Substitutions in a minibinder against a pentapeptide repeat protein

The target was a pentapeptide repeat-containing protein from Enterobacterales, or possibly one domain of it. The binding site lay toward the C-terminal end of the sequence, on a short stretch of strand and the surrounding loops.

Target sequence: MTLALVGEKIDRNRLTGEKVENSTFFNCDFSGADLIGTEFIGCQFYARESQKGCNFSLAMLKDDIFKSCDLSMADFRNVSALGIEIRHGRAQGADFS

Starting minibinder, 88 residues: MIEIYDLIKAISKYKVEDLYIDDDKVIFLKNGVAAELIIEEDGVTIILTDEKGNKVKEKVPNAELSLEKLKKELKKFLIENGVINENV

Predicted complex (target, then binder):
């Protein structure tokens, strides 16, 4: 699927296990989202003009794939990420603490 | 059994200027030094490259490898090469 979302809260199961391609998520809230098995390919999670990233805090990212994604400025605190794959990723200023 | 997420966790406490993640490798920039952490068959390799292109290299072999050992050896290596101070 292809999405273009700005400033939205992503419902817990909206994207679970989905293949998400060439999508933009500017300043979106993925906190607590179930993204287990979700594939993000060619997606932007960083809004260059506002310099804001997405909130993934507490998200379930087990076996998630981020391929050719910009994860800059994103909040990855307290995520579950066993088996995560990140390929060709940039994550400038992202918080993984 | 170190995975890419373990490399990310090992560097997570450092305030870095840029960060790149690719399947078996993490690259970050801090204080003019490029640091690479690479998962290899025999362990995790750490490479530091300064602004002049000088490289230093260390390996944490599989026999000693754990997330805590990786964090400890990374911190030691960064201090030895002037990338961070001892209390960072």
């Amino acid at each position: 699927m292809t999405l273009a979302l700005v400033g939205e809260k992503i419902d817990r199961n909206r994207l679970t296990g989905e293949k998400v391609e060439n999508s933009t998520f500017f300043n979106c809230d993925f906190s607590g989202a179930d993204l287990i098995g979700t594939e993000f390919i060619g997606c932007q999670f960083y809004a260059r003009e506002s310099q804001k990233g997405c909130n993934f805090s507490l998200a379930m990212l087990k076996d998630d794939i981020f391929k050719s994604c910009d994860l800059s400025m994103a909040d990855f605190r307290n995520v579950s990420a066993l088996g995560i794959e990140i390929r060709h990723g940039r994550a400038q200023g992202a918080d993984f603490s | 059994m170190i995975e890419i997420y373990d490399l990310i966790k090992a560097i997570s406490k450092y305030k870095v200027e840029d960060l790149y993640i690719d399947d078996d490798k993490v690259i970050f920039l801090k204080n003019g030094v490029a640091a690479e952490l690479i998962i290899e068959e025999d362990g995790v390799t750490i490479i530091l490259t300064d602004e002049k292109g000088n490289k230093v290299k260390e390996k944490v072999p599989n026999a000693e490898l754990s997330l805590e050992k990786l964090k400890k050896e990374l911190k030691k290596f960064l201090i030895e090469n002037g990338v961070i101070n001892e209390n960072v």

All structures and outcomes here came from computation, and none was measured in the laboratory. Each step made one substitution in the baseline, meaning the best design up to that point.

Step 1 made I8L in the binder's first helix, where isoleucine rested against target F96. Predicted binding was judged better than that of the starting design, and I8L entered the baseline. Leucine still met F96, while binder Y5 gained a hydrogen bond to the target F76 backbone and binder S12 reached target S97. Binder K9, D22 and D23 lost contacts. Leucine's shape may have seated the helix better.

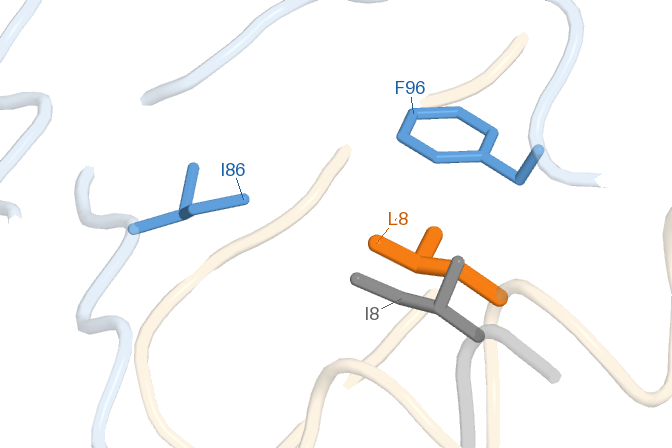
I8L beside target I86 and F96, with the old side chain in gray, the new one in orange and target residues in blue. Here and below, any dashes link polar atoms that lie close in one sampled model; the text follows the consensus of the predictions, so the two can differ.

Step 2 made D23E in the loop after the binder's first strand. Aspartate had a backbone hydrogen bond with target I86 and a salt bridge with target R87. The modelled association was stronger, and D23E was carried forward. Glutamate kept both interactions and also lay against R87, probably thanks to its extra methylene.

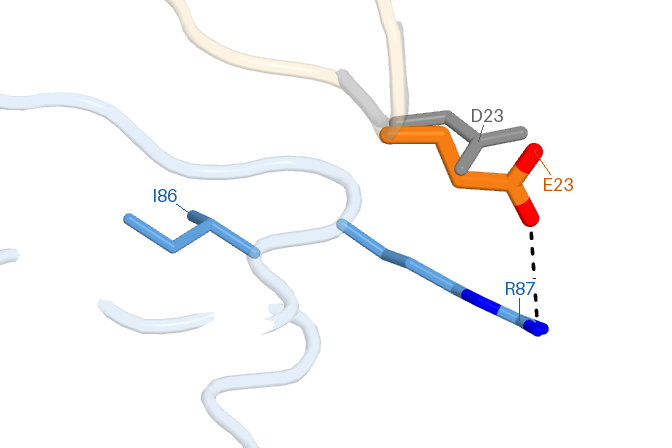
D23E with target I86 and R87.

Step 3 tried Y5I in the first helix, where tyrosine touched target V79, A81 and F96 and hydrogen-bonded to the F76 backbone. The variant was expected to bind about as tightly as the baseline, which stayed unchanged. Isoleucine touched only A81, suggesting that tyrosine's additional contacts brought little net benefit.

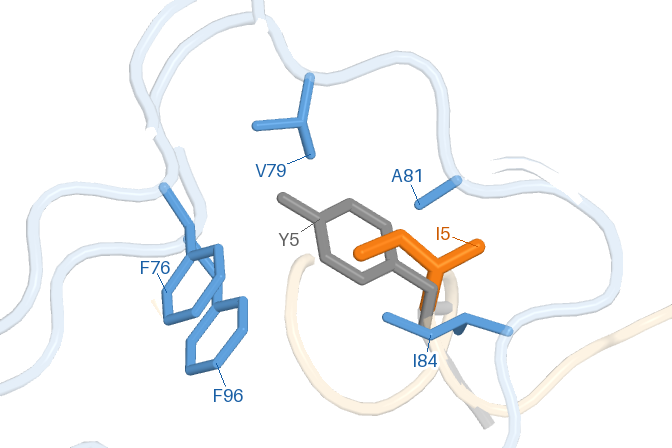
Y5I with target F76, V79, A81, I84 and F96.

Step 4 tried I4P at the start of that helix, where isoleucine leaned on target I84. The variant was predicted to be a far weaker binder and was dropped. Proline made no lasting target contact, and binder E3 lost its hydrogen bond to the target G83 backbone. Proline's rigid ring may have distorted this end of the helix.

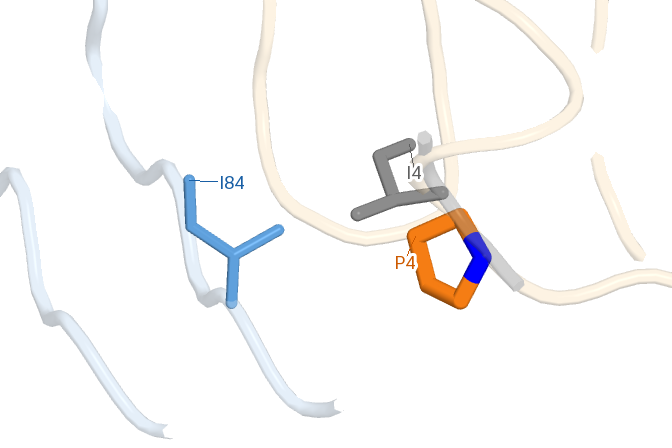
I4P with target I84.

Step 5, L8M, replaced the leucine resting on target F96. Computed binding was judged far worse, so leucine stayed. Methionine reached target I86 as well as F96, but binder E17 lost its backbone hydrogen bond to target Q92. The longer, more flexible side chain perhaps fitted poorly despite its wider reach.

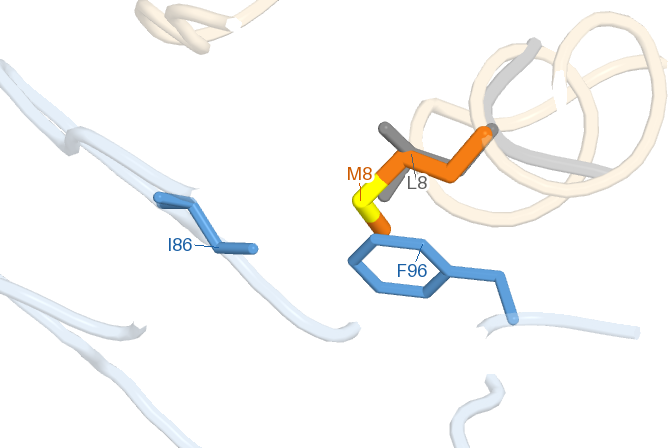
L8M with target I86 and F96.

Step 6 tried S12D in the first helix, where serine sat against target F96 and S97. The modelled interaction was much weaker, and serine was retained. Aspartate kept those contacts and hydrogen-bonded to the F96 backbone, but came close to target D95, while binder L19 lost touch with F96. Repulsion between the two carboxylates probably outweighed the new bond.

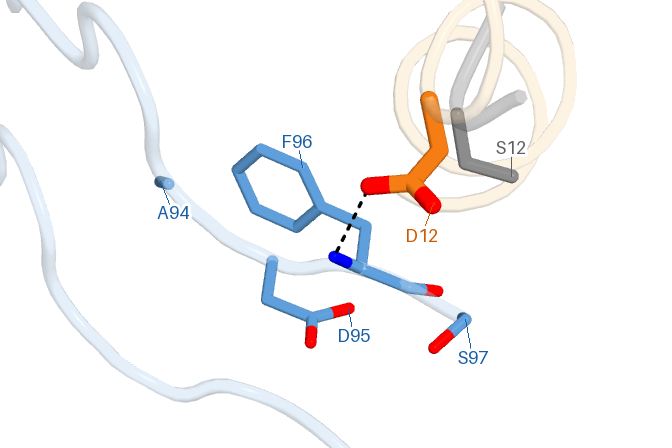
S12D with target A94, D95, F96 and S97.

Step 7, Y5F, removed the hydroxyl from the tyrosine that bonded to the target F76 backbone and touched V79, A81 and F96. Tighter binding was expected, and Y5F joined the baseline. Phenylalanine nestled among target F76, V79, A81, I84 and F96, although binder I4 lost contact with I84. This hydrophobic patch seemed to suit a ring that carried no polar group to bury.

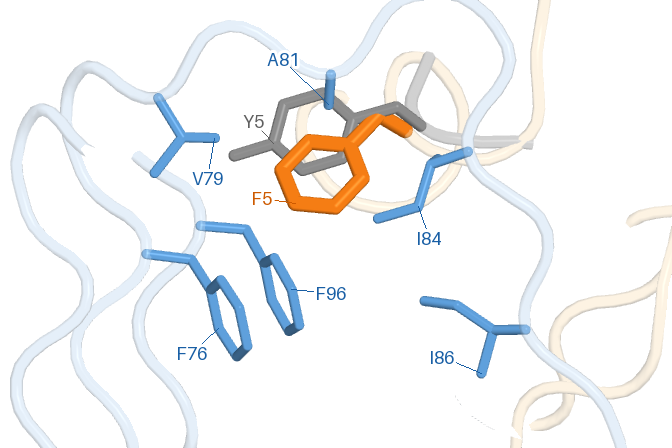
Y5F with target F76, V79, A81, I84, I86 and F96.

Step 8 tried L19E in the first strand. Leucine paired its backbone with target A91 and made contact with both A91 and F96. The variant was a weaker binder in the prediction and was set aside. Glutamate preserved the A91 interactions but lost F96. The likely cost was placing a charge beside a nonpolar surface.

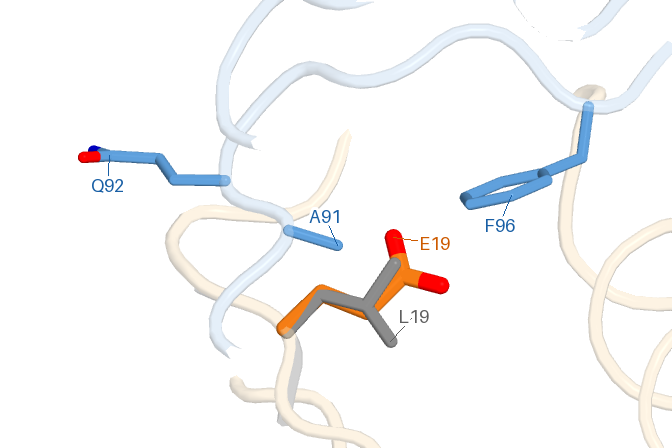
L19E with target A91, Q92 and F96.

Step 9 tried I21N in the same strand, where isoleucine covered target I86 and shared backbone hydrogen bonds with target H88 and G89. Predicted binding was judged far worse, and the baseline stood. The variant could not be placed reliably on the target, so its contacts were unknown. Asparagine presumably failed to replace a hydrophobic anchor.

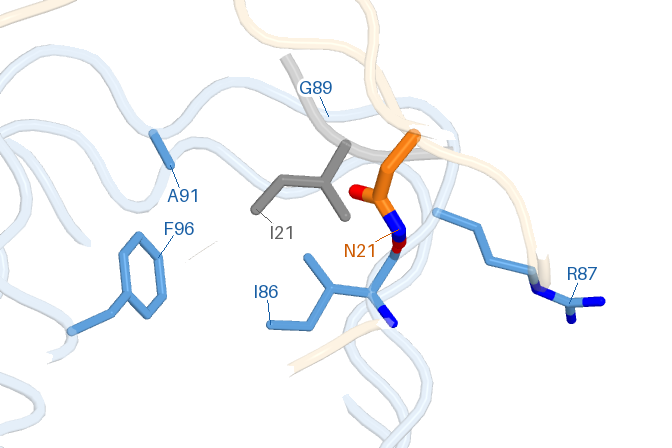
I21N with target I86, R87, G89, A91 and F96.

Step 10, L19Q, returned to the leucine that met target A91 and F96. The modelled association was about as strong as the baseline's, and leucine stayed. Glutamine lost F96 but kept the A91 interactions and added hydrogen bonds to the backbone of target A91 and A94. These bonds, made without introducing a charge, may have offset the lost packing.

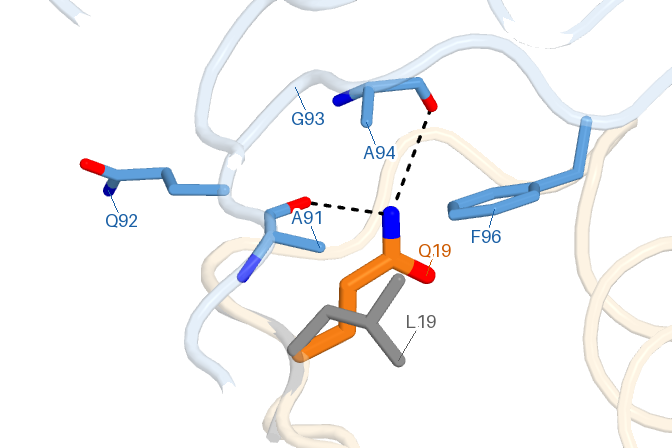
L19Q with target A91, Q92, G93, A94 and F96.

Step 11 tried K9V in the first helix, where lysine only grazed target F96. The variant was expected to bind about equally well and was not adopted. Valine also just brushed F96, and contacts shifted at binder I4, D18 and Y20. Neither side chain appeared to contribute much at this position.

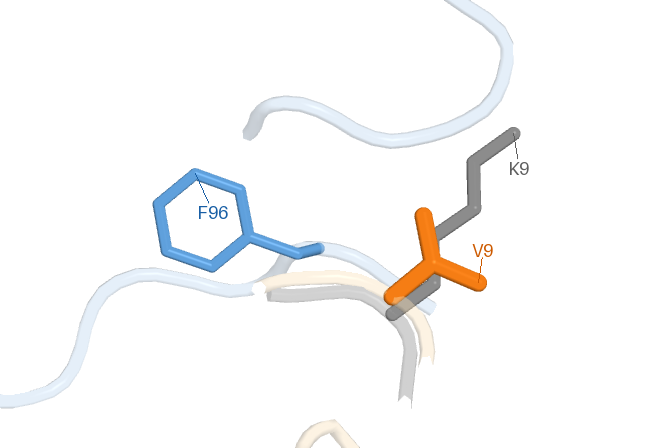
K9V with target F96.

Step 12, L8W, put tryptophan in place of the leucine against target F96. The variant was computed to be a much weaker binder and was discarded. No dependable arrangement of the complex emerged. The indole was probably too bulky for a space that accommodated leucine.

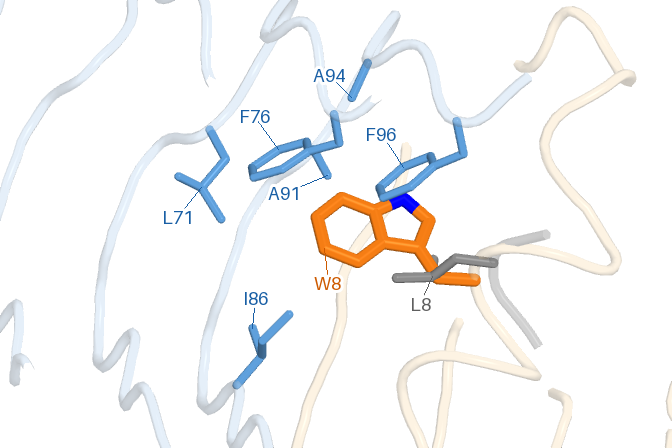
L8W with target L71, F76, I86, A91, A94 and F96.

Step 13, I21Q, again replaced the isoleucine lying over target I86. Modelled binding was judged far worse, and isoleucine remained. As with asparagine, the binder's position on the target was uncertain. The similar results for amides of two lengths pointed to a need for nonpolar packing, and perhaps for isoleucine's tendency to form strands.

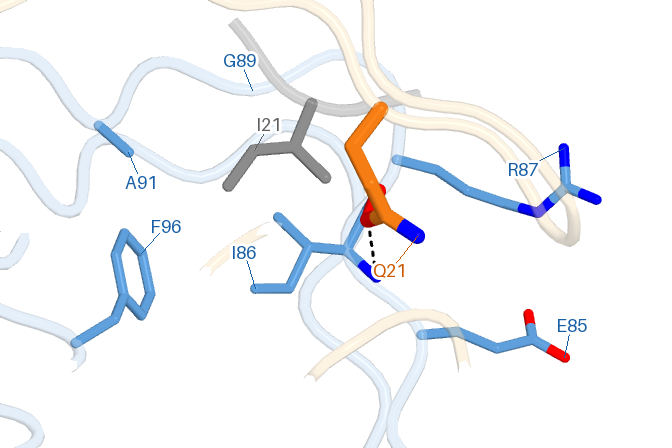
I21Q with target E85, I86, R87, G89, A91 and F96.

Step 14 tried D18I in the first strand, where aspartate formed a salt bridge with target R90 and touched Q92. The predicted interaction was far weaker, so aspartate was kept. Isoleucine touched target A91 and bonded through its backbone to Q92, but the salt bridge was gone, and binder L19 lost its pairing and packing with A91. The charge pair may have helped keep the strand aligned.

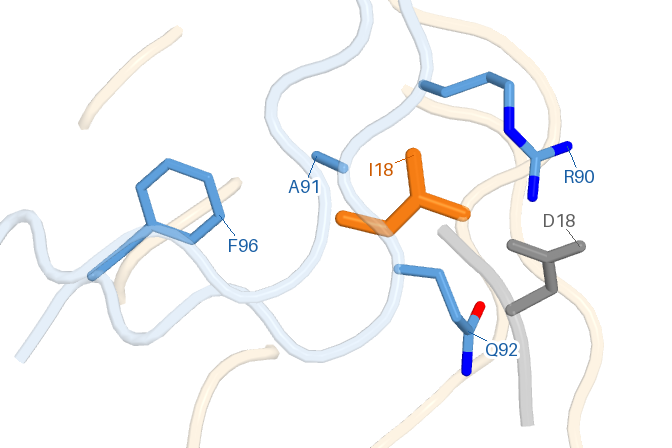
D18I with target R90, A91, Q92 and F96.

Step 15 tried K55E in the binder's fifth strand, where lysine had no persistent contact with the target. Essentially unchanged binding was expected, and the baseline was left alone. Glutamate did not engage the target either, which probably explained the tolerance of a reversed charge.

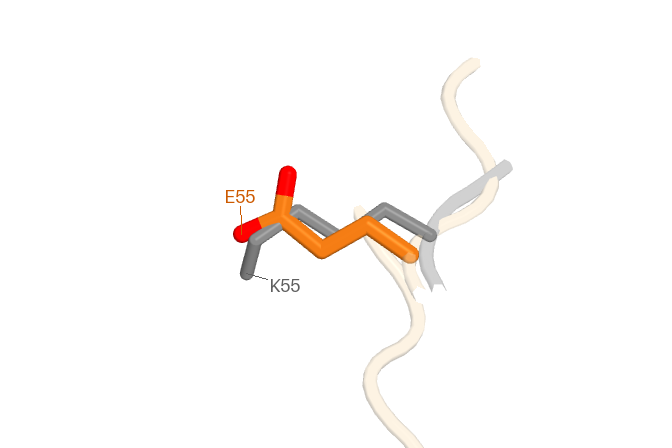
K55E, with no target residue near enough to be drawn.

Step 16 tried D22I at the end of the first strand, where aspartate hydrogen-bonded to the target H88 backbone. The variant was predicted to be a far weaker binder and was not kept. Isoleucine merely rested against H88, and binder E23 lost its backbone bond with target I86 and its packing against R87. New contacts elsewhere apparently could not make up for the lost hydrogen bonds.

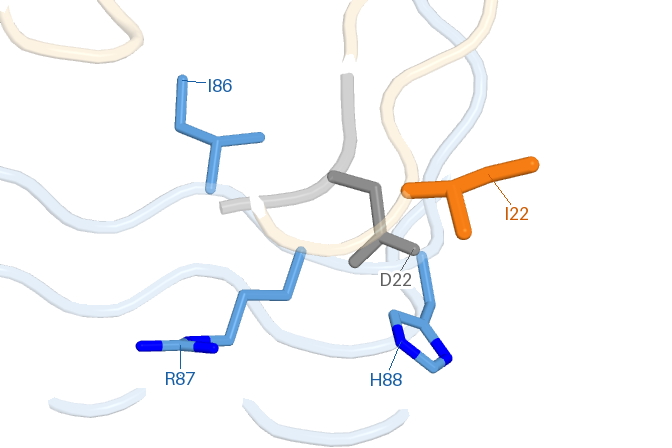
D22I with target I86, R87 and H88.

The best design overall was the baseline from step 7, carrying Y5F, I8L and D23E. Its predicted binding was far better than that of the starting design, and its interface was modelled with confidence.

Final sequence: MIEIFDLLKAISKYKVEDLYIDEDKVIFLKNGVAAELIIEEDGVTIILTDEKGNKVKEKVPNAELSLEKLKKELKKFLIENGVINENV

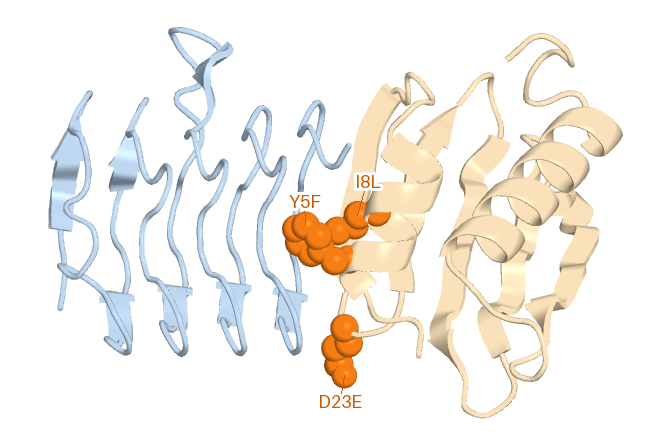
The whole final complex, with the target in pale blue, the binder in pale orange and the side chains changed by Y5F, I8L and D23E as orange spheres.

The predictions favored a binder that covered the hydrophobic patch around target F96 with a helix and paired a strand with the target backbone between I86 and Q92. On the helix, they preferred a nonpolar aromatic ring at position 5, leucine over isoleucine, methionine or tryptophan at 8, and small, neutral serine over aspartate at 12. Along the strand and the following loop, they favored aspartate at 18 for target R90, hydrophobic isoleucine at 21 for target I86, aspartate at 22 for the target H88 backbone, and glutamate at 23 for target R87. Binder position 19 accepted leucine or glutamine, both uncharged, while 9 and 55 tolerated the single substitution tried at each.

The predictions argued against proline at binder position 4, longer or bulkier side chains at 8, negative charge at 12 or 19, polar amides at 21, and trading either strand aspartate, D18 or D22, for isoleucine.